User: The target is the peptidase M17 leucyl aminopeptidase N-terminal domain-containing protein from Ferruginibacter, possibly just one domain of it.

Target sequence: MVNTSFINPLHISVLVKGPGAVETDLVIAGFFEYEPGEAELIEGAKQLNDGLQSLVMKFRTDGSFSGKTGKTFLFKTPENTIPAKNVMLIGLGEKQYFTLDKMKTVGCMALRKAIASSFYNIAFAPEVSDEGVLIFTASEVAAAFTEGAMNEYKAMLLKNNDMVKIDSFQILAGAAHEADAIAGINIALSKYQAQN

Starting minibinder: SENMTRKEIIDEIDDLQDEIYDLYLSYKISPENRRELEELAQEYFEVFQKKEDEEKRKKKLMEVLEKMKKLLEKIKREVRRQQQ

The predicted pose of the binder on its target:
Amino acid sequence: MVNTSFINPLHISVLVKGPGAVETDLVIAGFFEYEPGEAELIEGAKQLNDGLQSLVMKFRTDGSFSGKTGKTFLFKTPENTIPAKNVMLIGLGEKQYFTLDKMKTVGCMALRKAIASSFYNIAFAPEVSDEGVLIFTASEVAAAFTEGAMNEYKAMLLKNNDMVKIDSFQILAGAAHEADAIAGINIALSKYQAQN
Amino acid sequence: SENMTRKEIIDEIDDLQDEIYDLYLSYKISPENRRELEELAQEYFEVFQKKEDEEKRKKKLMEVLEKMKKLLEKIKREVRRQQQ
Repeated sequence: MVNTSFINPLHISVLVKGPGAVETDLVIAGFFEYEPGEAELIEGAKQLNDGLQSLVMKFRTDGSFSGKTGKTFLFKTPENTIPAKNVMLIGLGEKQYFTLDKMKTVGCMALRKAIASSFYNIAFAPEVSDEGVLIFTASEVAAAFTEGAMNEYKAMLLKNNDMVKIDSFQILAGAAHEADAIAGINIALSKYQAQN
Repeated sequence: SENMTRKEIIDEIDDLQDEIYDLYLSYKISPENRRELEELAQEYFEVFQKKEDEEKRKKKLMEVLEKMKKLLEKIKREVRRQQQ
């Protein structure tokens, strides 16, 4: 095979900011399927839910958002709540069956839905360090998500070049996790470069 | 149908939205039909944001479902015109 043209990967940067505080067109946050009696939300998930006046927990508990892997619930941000203009909740599935391959699916579906909905400035918080993900490092989770997103970006450019338009894609991290997010993005980029 | 559970209605709405988004990725869909989806998504969000009795909520969910089916058919007609 003659060298095929290298398709530049999706440009992803890290921003030290929580999903309830970021200014962007679309903030995406992952949640497992709700389990009665689960621990309270912490960190970025709590910040988002508190900023949305508990709407995330309302949608998780009343069934409007199932949390099944890759399923989304997209809505305009209610006025005077958080800076992001739109929110996408994306399902991580059942906590006990979570895998890095499923996180790749989440990255794929998040990017796909964002492009389909014509969002160009996107932020995503990949941290899933609550109960079901203690066996995966934060860098592994960020790497899996980023790999899925990069692969979908490439696939969409090859298929629908005129429809693909992303101005910014930011991985959100707390200050203590910034290095892990950067390491995860670099792992995903290395895999992408090795395969292309 | 009048015998669908709330969960079944929600699942079908989700499936219809997924199908519409797939069409958005493959075809250039008119601003009018895109705006109609945005309005319907807002109507859907408001069903869950407001506190109402279960019978009224289920009725509103069925209304969203029927509107979503009609919108999908409008989009499919638009797509068919592009294929000719």

How does this design sit on the target?

Reply: All structures and outcomes here are computed, with each effect based on a model's assessment of the interface, not on a measurement.

On the binder's first helix, D15, D18 and D22 form salt bridges in the region of target K71, R112 and K113. Binder Y21, Y24 and L25 rest against target A116. On the second helix, Y44, F45 and F48 cover a hydrophobic patch made of target L55, F59, F73 and F75.

User: Is the target predicted to be bound less tightly after R6I?

Reply: Yes, much less tightly. Binder R6, early in the first helix, hydrogen-bonds to the backbone of target D62. Isoleucine cannot donate that side-chain bond and finds no lasting contact, though this alone does not establish the cause of the drop.

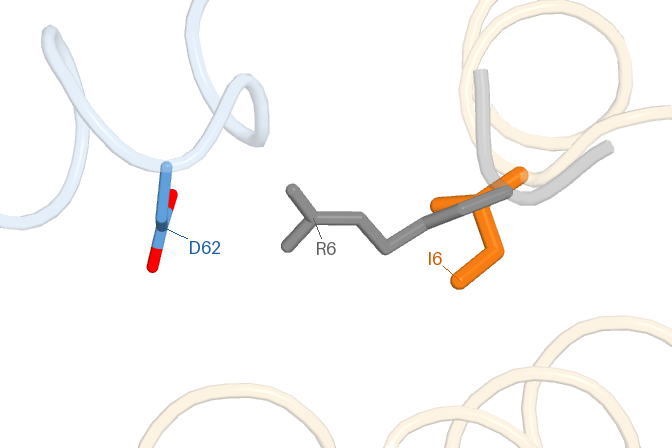
R6I near target D62, with the old side chain in gray, the new one in orange and target residues in blue. These views use one predicted model apiece and draw its polar contacts as dashes; some don't hold up in repeat predictions, and the text doesn't count them.

User: Is L25E predicted to be a stronger or weaker binder than the working design, still our starting sequence?

Reply: Neither; it is about equivalent. Leucine packs against target R112, I115, A116 and M156. Glutamate gives up much of that and sits near the like-charged target E152, but forms a salt bridge with R112, while binder Y24 gains contact with target M163. Gains and losses may cancel, and L25 stays.

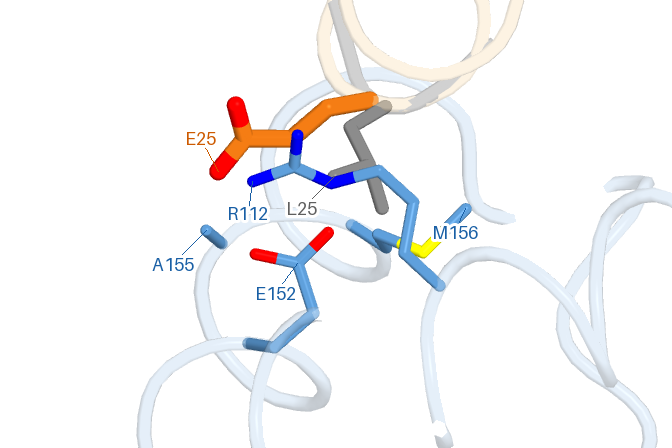
L25E with target R112, E152 and M156, the old binder laid onto the new pose.

User: Is predicted binding preserved, improved or reduced following K7W?

Reply: Greatly reduced. The swap removes a positive charge near target K68, and tryptophan lies against target G63 and S66. But the binder shifts, separating its D18 from target K71 and its L25 from target R112 and A116. Accommodating the large ring seems to disturb contacts farther along the first helix.

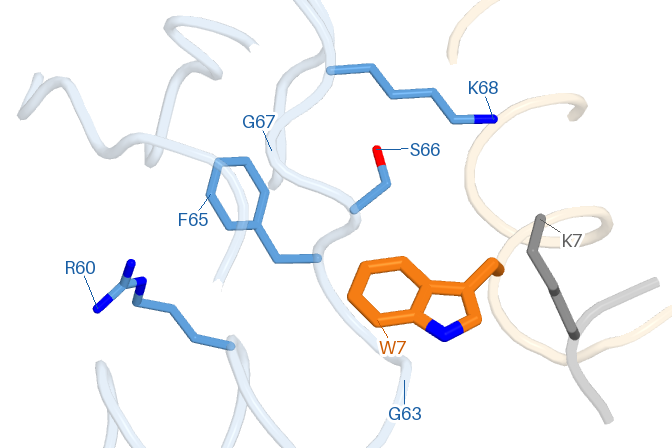
K7W beside target G63, S66 and K68.

User: Would F45M be expected to lose grip on the target?

Reply: Yes, its predicted grip loosens greatly. Binder F45 sits against target L55, F59 and F75. Methionine meets target L74 and F119 instead, in a shifted pose where binder Y44 leaves target F73. A flexible chain probably seats the second helix less well than a flat, rigid ring.

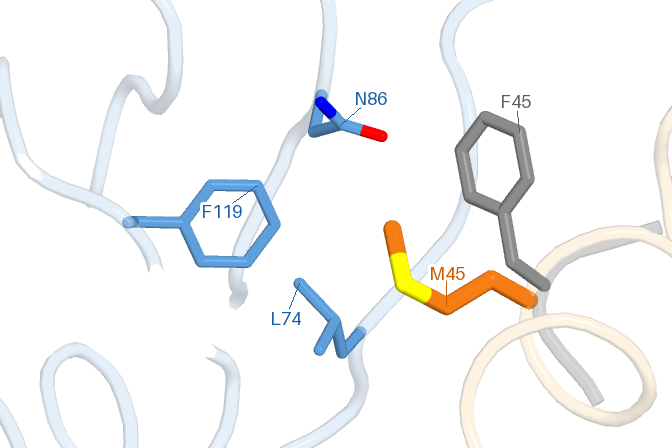
F45M with target L74 and F119, the old binder laid onto the new pose.

User: Does I10K make a better or worse binder in the predictions?

Reply: A far worse one. Binder I10, on the first helix, only grazes target G63 and S64, yet with lysine the model cannot place the binder reliably. A charge may be unwelcome so near the hydrophobic patch, but the sparse contacts leave the cause open.

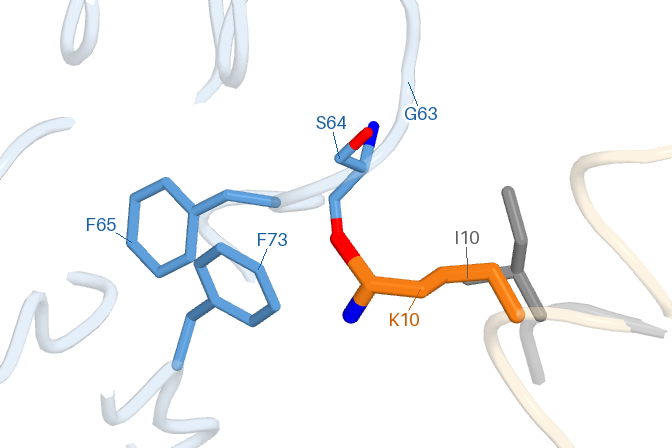
I10K near target G63, S64 and F73.

User: Does R34A leave the target less tightly bound in the model?

Reply: Yes, by a wide margin. From the second helix, binder R34 hydrogen-bonds to the backbone of target A116. Alanine has neither the reach nor the donor groups, and no dependable pose emerges. The arginine may fasten this end of the interface.

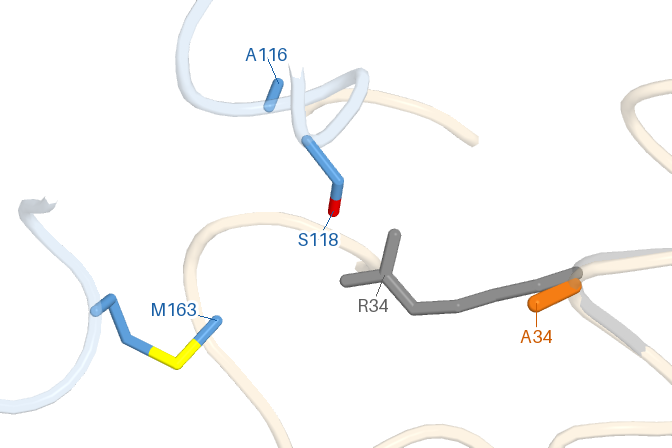
R34A near target A116 and S118, the variant laid onto the earlier pose.

User: Which better describes Q42E, a stronger predicted binder or a weaker one?

Reply: A much weaker one. Binder Q42, on the second helix, just brushes target K76. Glutamate might seem a natural partner for that lysine, but the binder's placement becomes uncertain. The contacts do not explain why.

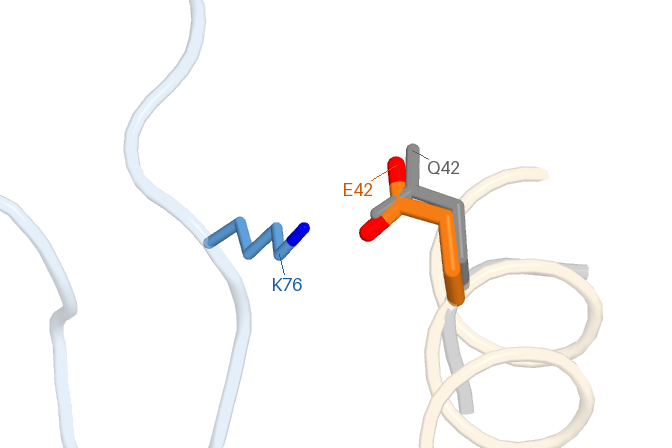
Q42E near target K76, the variant laid onto the earlier pose.

User: Does Q49A preserve, improve or reduce predicted binding?

Reply: It improves it. On the second helix, glutamine lightly touches target L55, K58 and P78; alanine lightly touches L55, K58 and F59. Binder S26 gains a hydrogen bond to target K159, while binder F48 loses its backbone bond to K58. A small, helix-favoring residue may settle more easily beside the hydrophobic patch. Q49A enters the working design.

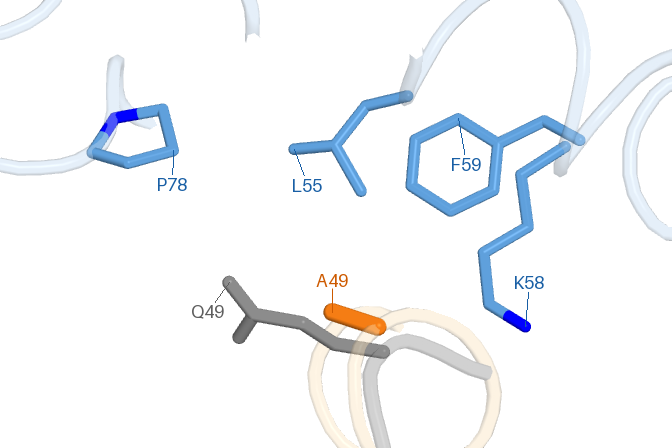
Q49A among target L55, K58, F59 and P78.

User: Would A49Y loosen the modelled grip?

Reply: No, it stays about the same. Tyrosine turns alanine's light touch into packing against target L55 and P78, and the backbone bond between binder F48 and target K58 returns. However, binder F45 loses L55, so the ring may simply trade one contact for another. A49 stays.

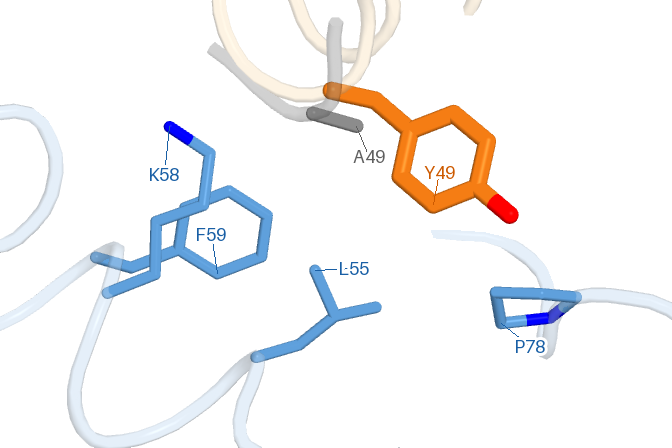
A49Y beside target L55 and P78.

User: Is the binder predicted to be better or worse with S26A?

Reply: Neither; it remains comparable. Removing the hydroxyl at the end of the first helix eliminates the hydrogen bond to target K159, and alanine makes no stable contact. That bond apparently adds little, so the working design is unchanged.

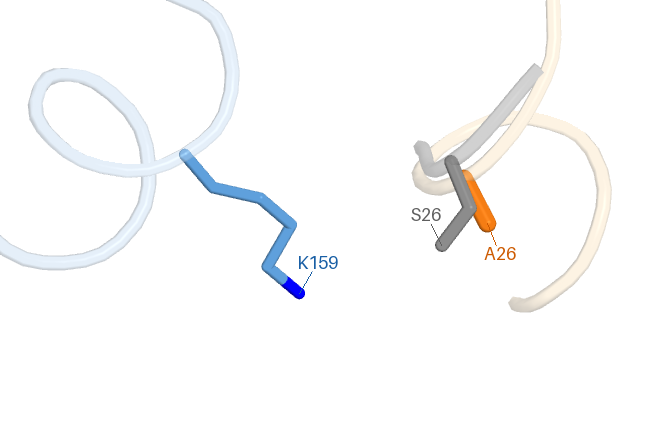
S26A near target K159.

User: Should we expect looser binding after Y27K?

Reply: Yes, it is predicted to be far looser. Binder Y27, in the loop after the first helix, skims target M163. Lysine packs against M163 and forms a salt bridge with target D162, but binder L25 loses target I115 and binder S26 loses target K159. Tyrosine may help shape the loop, although the contacts do not account for so large a drop.

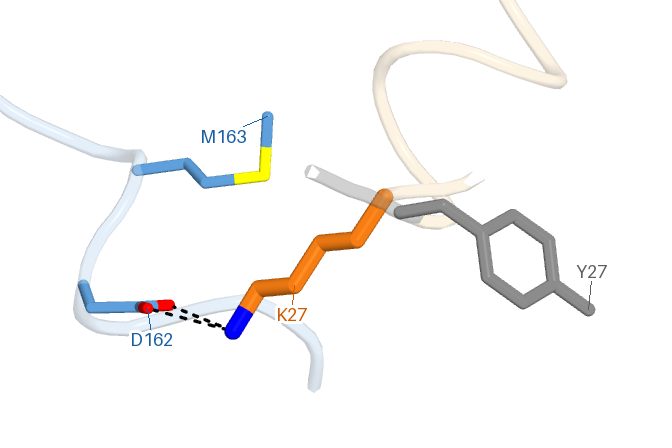
Y27K beside target D162 and M163.

User: Is D18I a stronger or weaker binder than the working design, as modelled?

Reply: Far weaker. Binder D18, midway along the first helix, forms salt bridges with target K71 and K113. Isoleucine offers those lysines no opposite charge, and the model finds no convincing pose. This positive region appears to need an acidic partner.

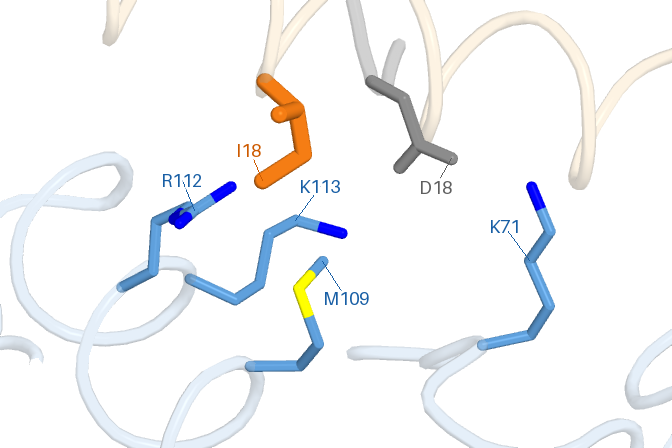
D18I among target K71, R112 and K113.

User: With A49F, is predicted binding preserved, improved or reduced?

Reply: Sharply reduced. Alanine sits lightly against target L55, K58 and F59, whereas phenylalanine leaves the pose unresolved. Size alone cannot explain this, since tyrosine is tolerated. Its hydroxyl may matter, but no contact shows how.

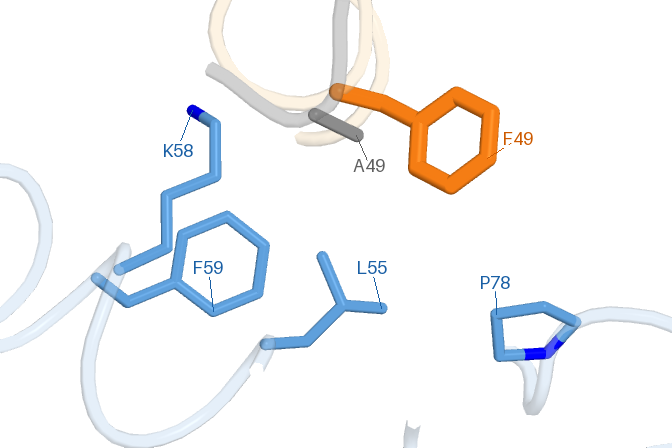
A49F among target L55, K58, F59 and P78.

User: Would D22Q lose its grip in the prediction?

Reply: Yes, to a large degree. Binder D22, a helical turn beyond D18, forms a salt bridge with target R112. Neutral glutamine hardly reaches that arginine, suggesting that polarity cannot substitute for negative charge here.

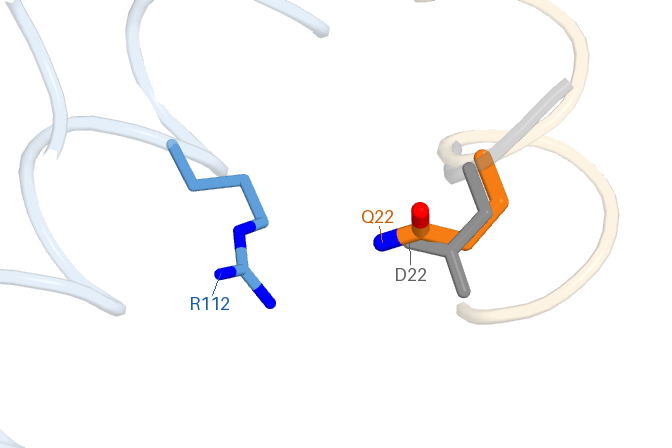
D22Q beside target R112.

User: Does S26G give a better or worse predicted binder?

Reply: Neither; it is comparable. Like alanine, glycine drops the hydrogen bond to target K159 and puts nothing in its place. Even its extra flexibility seems tolerable at this helix end. S26 stays.

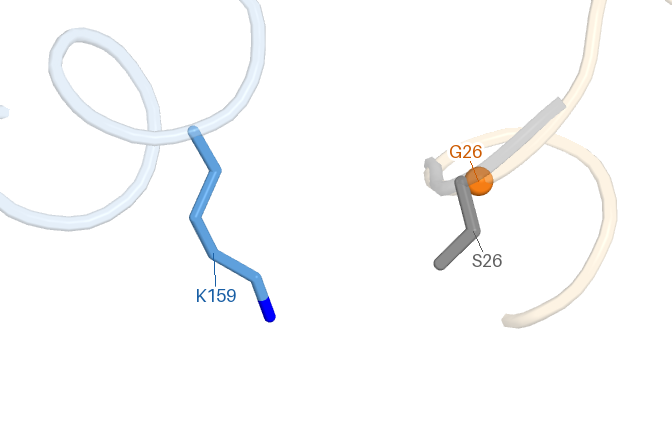
S26G near target K159.

User: Is the target held less tightly after A49W, according to the model?

Reply: Yes, much less tightly. Tryptophan replaces alanine's glancing contacts with packing on target L55 and P78, as tyrosine does. Binder S26 loses its bond to target K159, but that bond appears dispensable. The larger ring may fit awkwardly, though the contacts do not show why it differs from tyrosine.

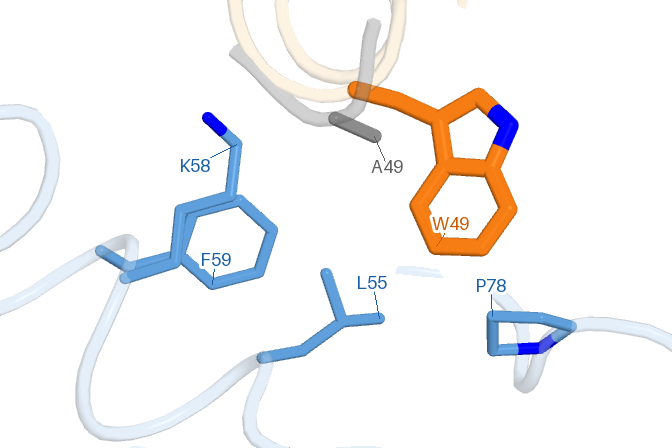
A49W beside target L55 and P78.

User: Is R6A expected to bind more strongly or more weakly?

Reply: Neither; predicted binding is about equal. Alanine loses the hydrogen bond to target D62 just as isoleucine does, so that loss is unlikely to explain R6I. Isoleucine's branched shape may instead sit poorly at the start of the helix. R6 stays.

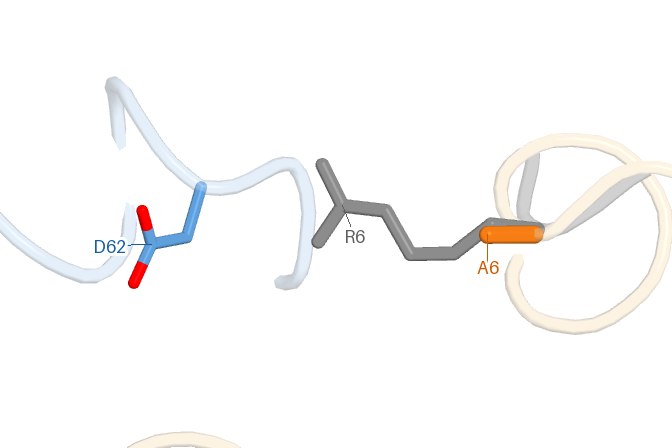
R6A near target D62.

User: Is modelled binding preserved, improved or reduced following F48L?

Reply: Improved. On the second helix, phenylalanine packs against target F59 and S64. Leucine keeps those contacts, adds target F73 and restores the backbone hydrogen bond to target K58, while binder A49 now packs against F59. The smaller hydrophobic side chain probably lets the helix nestle closer. F48L joins the working design.

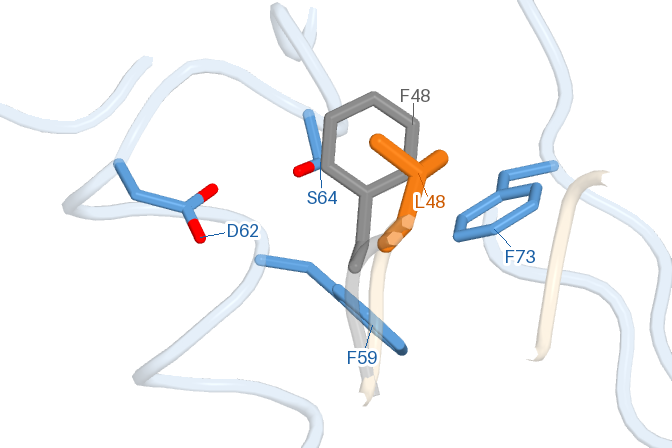
F48L among target F59, S64 and F73.

User: Which design is best overall?

Reply: The one carrying Q49A and F48L. It is predicted to bind far better than the start, with a confidently modelled interface.

Final sequence: SENMTRKEIIDEIDDLQDEIYDLYLSYKISPENRRELEELAQEYFEVLAKKEDEEKRKKKLMEVLEKMKKLLEKIKREVRRQQQ

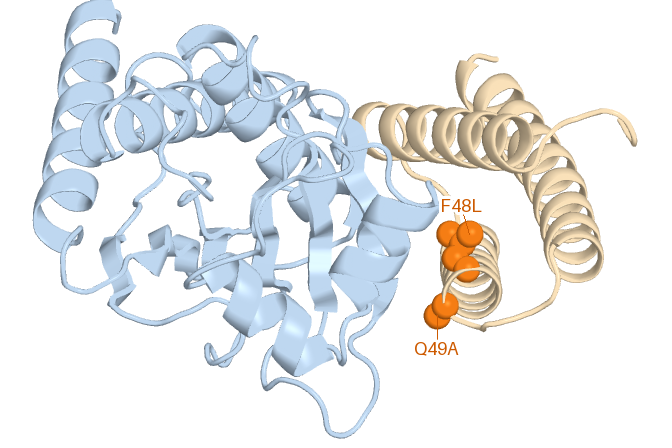
The final complex, with the target in pale blue, the binder in pale orange and the side chains changed by Q49A and F48L as orange spheres.

User: What does this target want from a binder?

Reply: The predictions favor acidic side chains at binder positions 18 and 22, facing target K71, K113 and R112, and arginine at 34 to reach the backbone of target A116. On the hydrophobic patch around target L55, F59, F73 and F75, they favor phenylalanine at binder 45, leucine at 48 and alanine at 49, where tyrosine is also tolerated. Binder D15, Y21, Y24 and Y44 contribute contacts too, but are untested.

There is latitude at binder 26, and for alanine at 6 or glutamate at 25. The predictions argue against neutralizing D18 or D22, shortening R34, putting methionine at 45, or placing phenylalanine or tryptophan at 49. They also disfavor isoleucine at 6, tryptophan at 7 and the new charges of I10K, Y27K and Q42E, even though the original residues there make only limited contact with the target.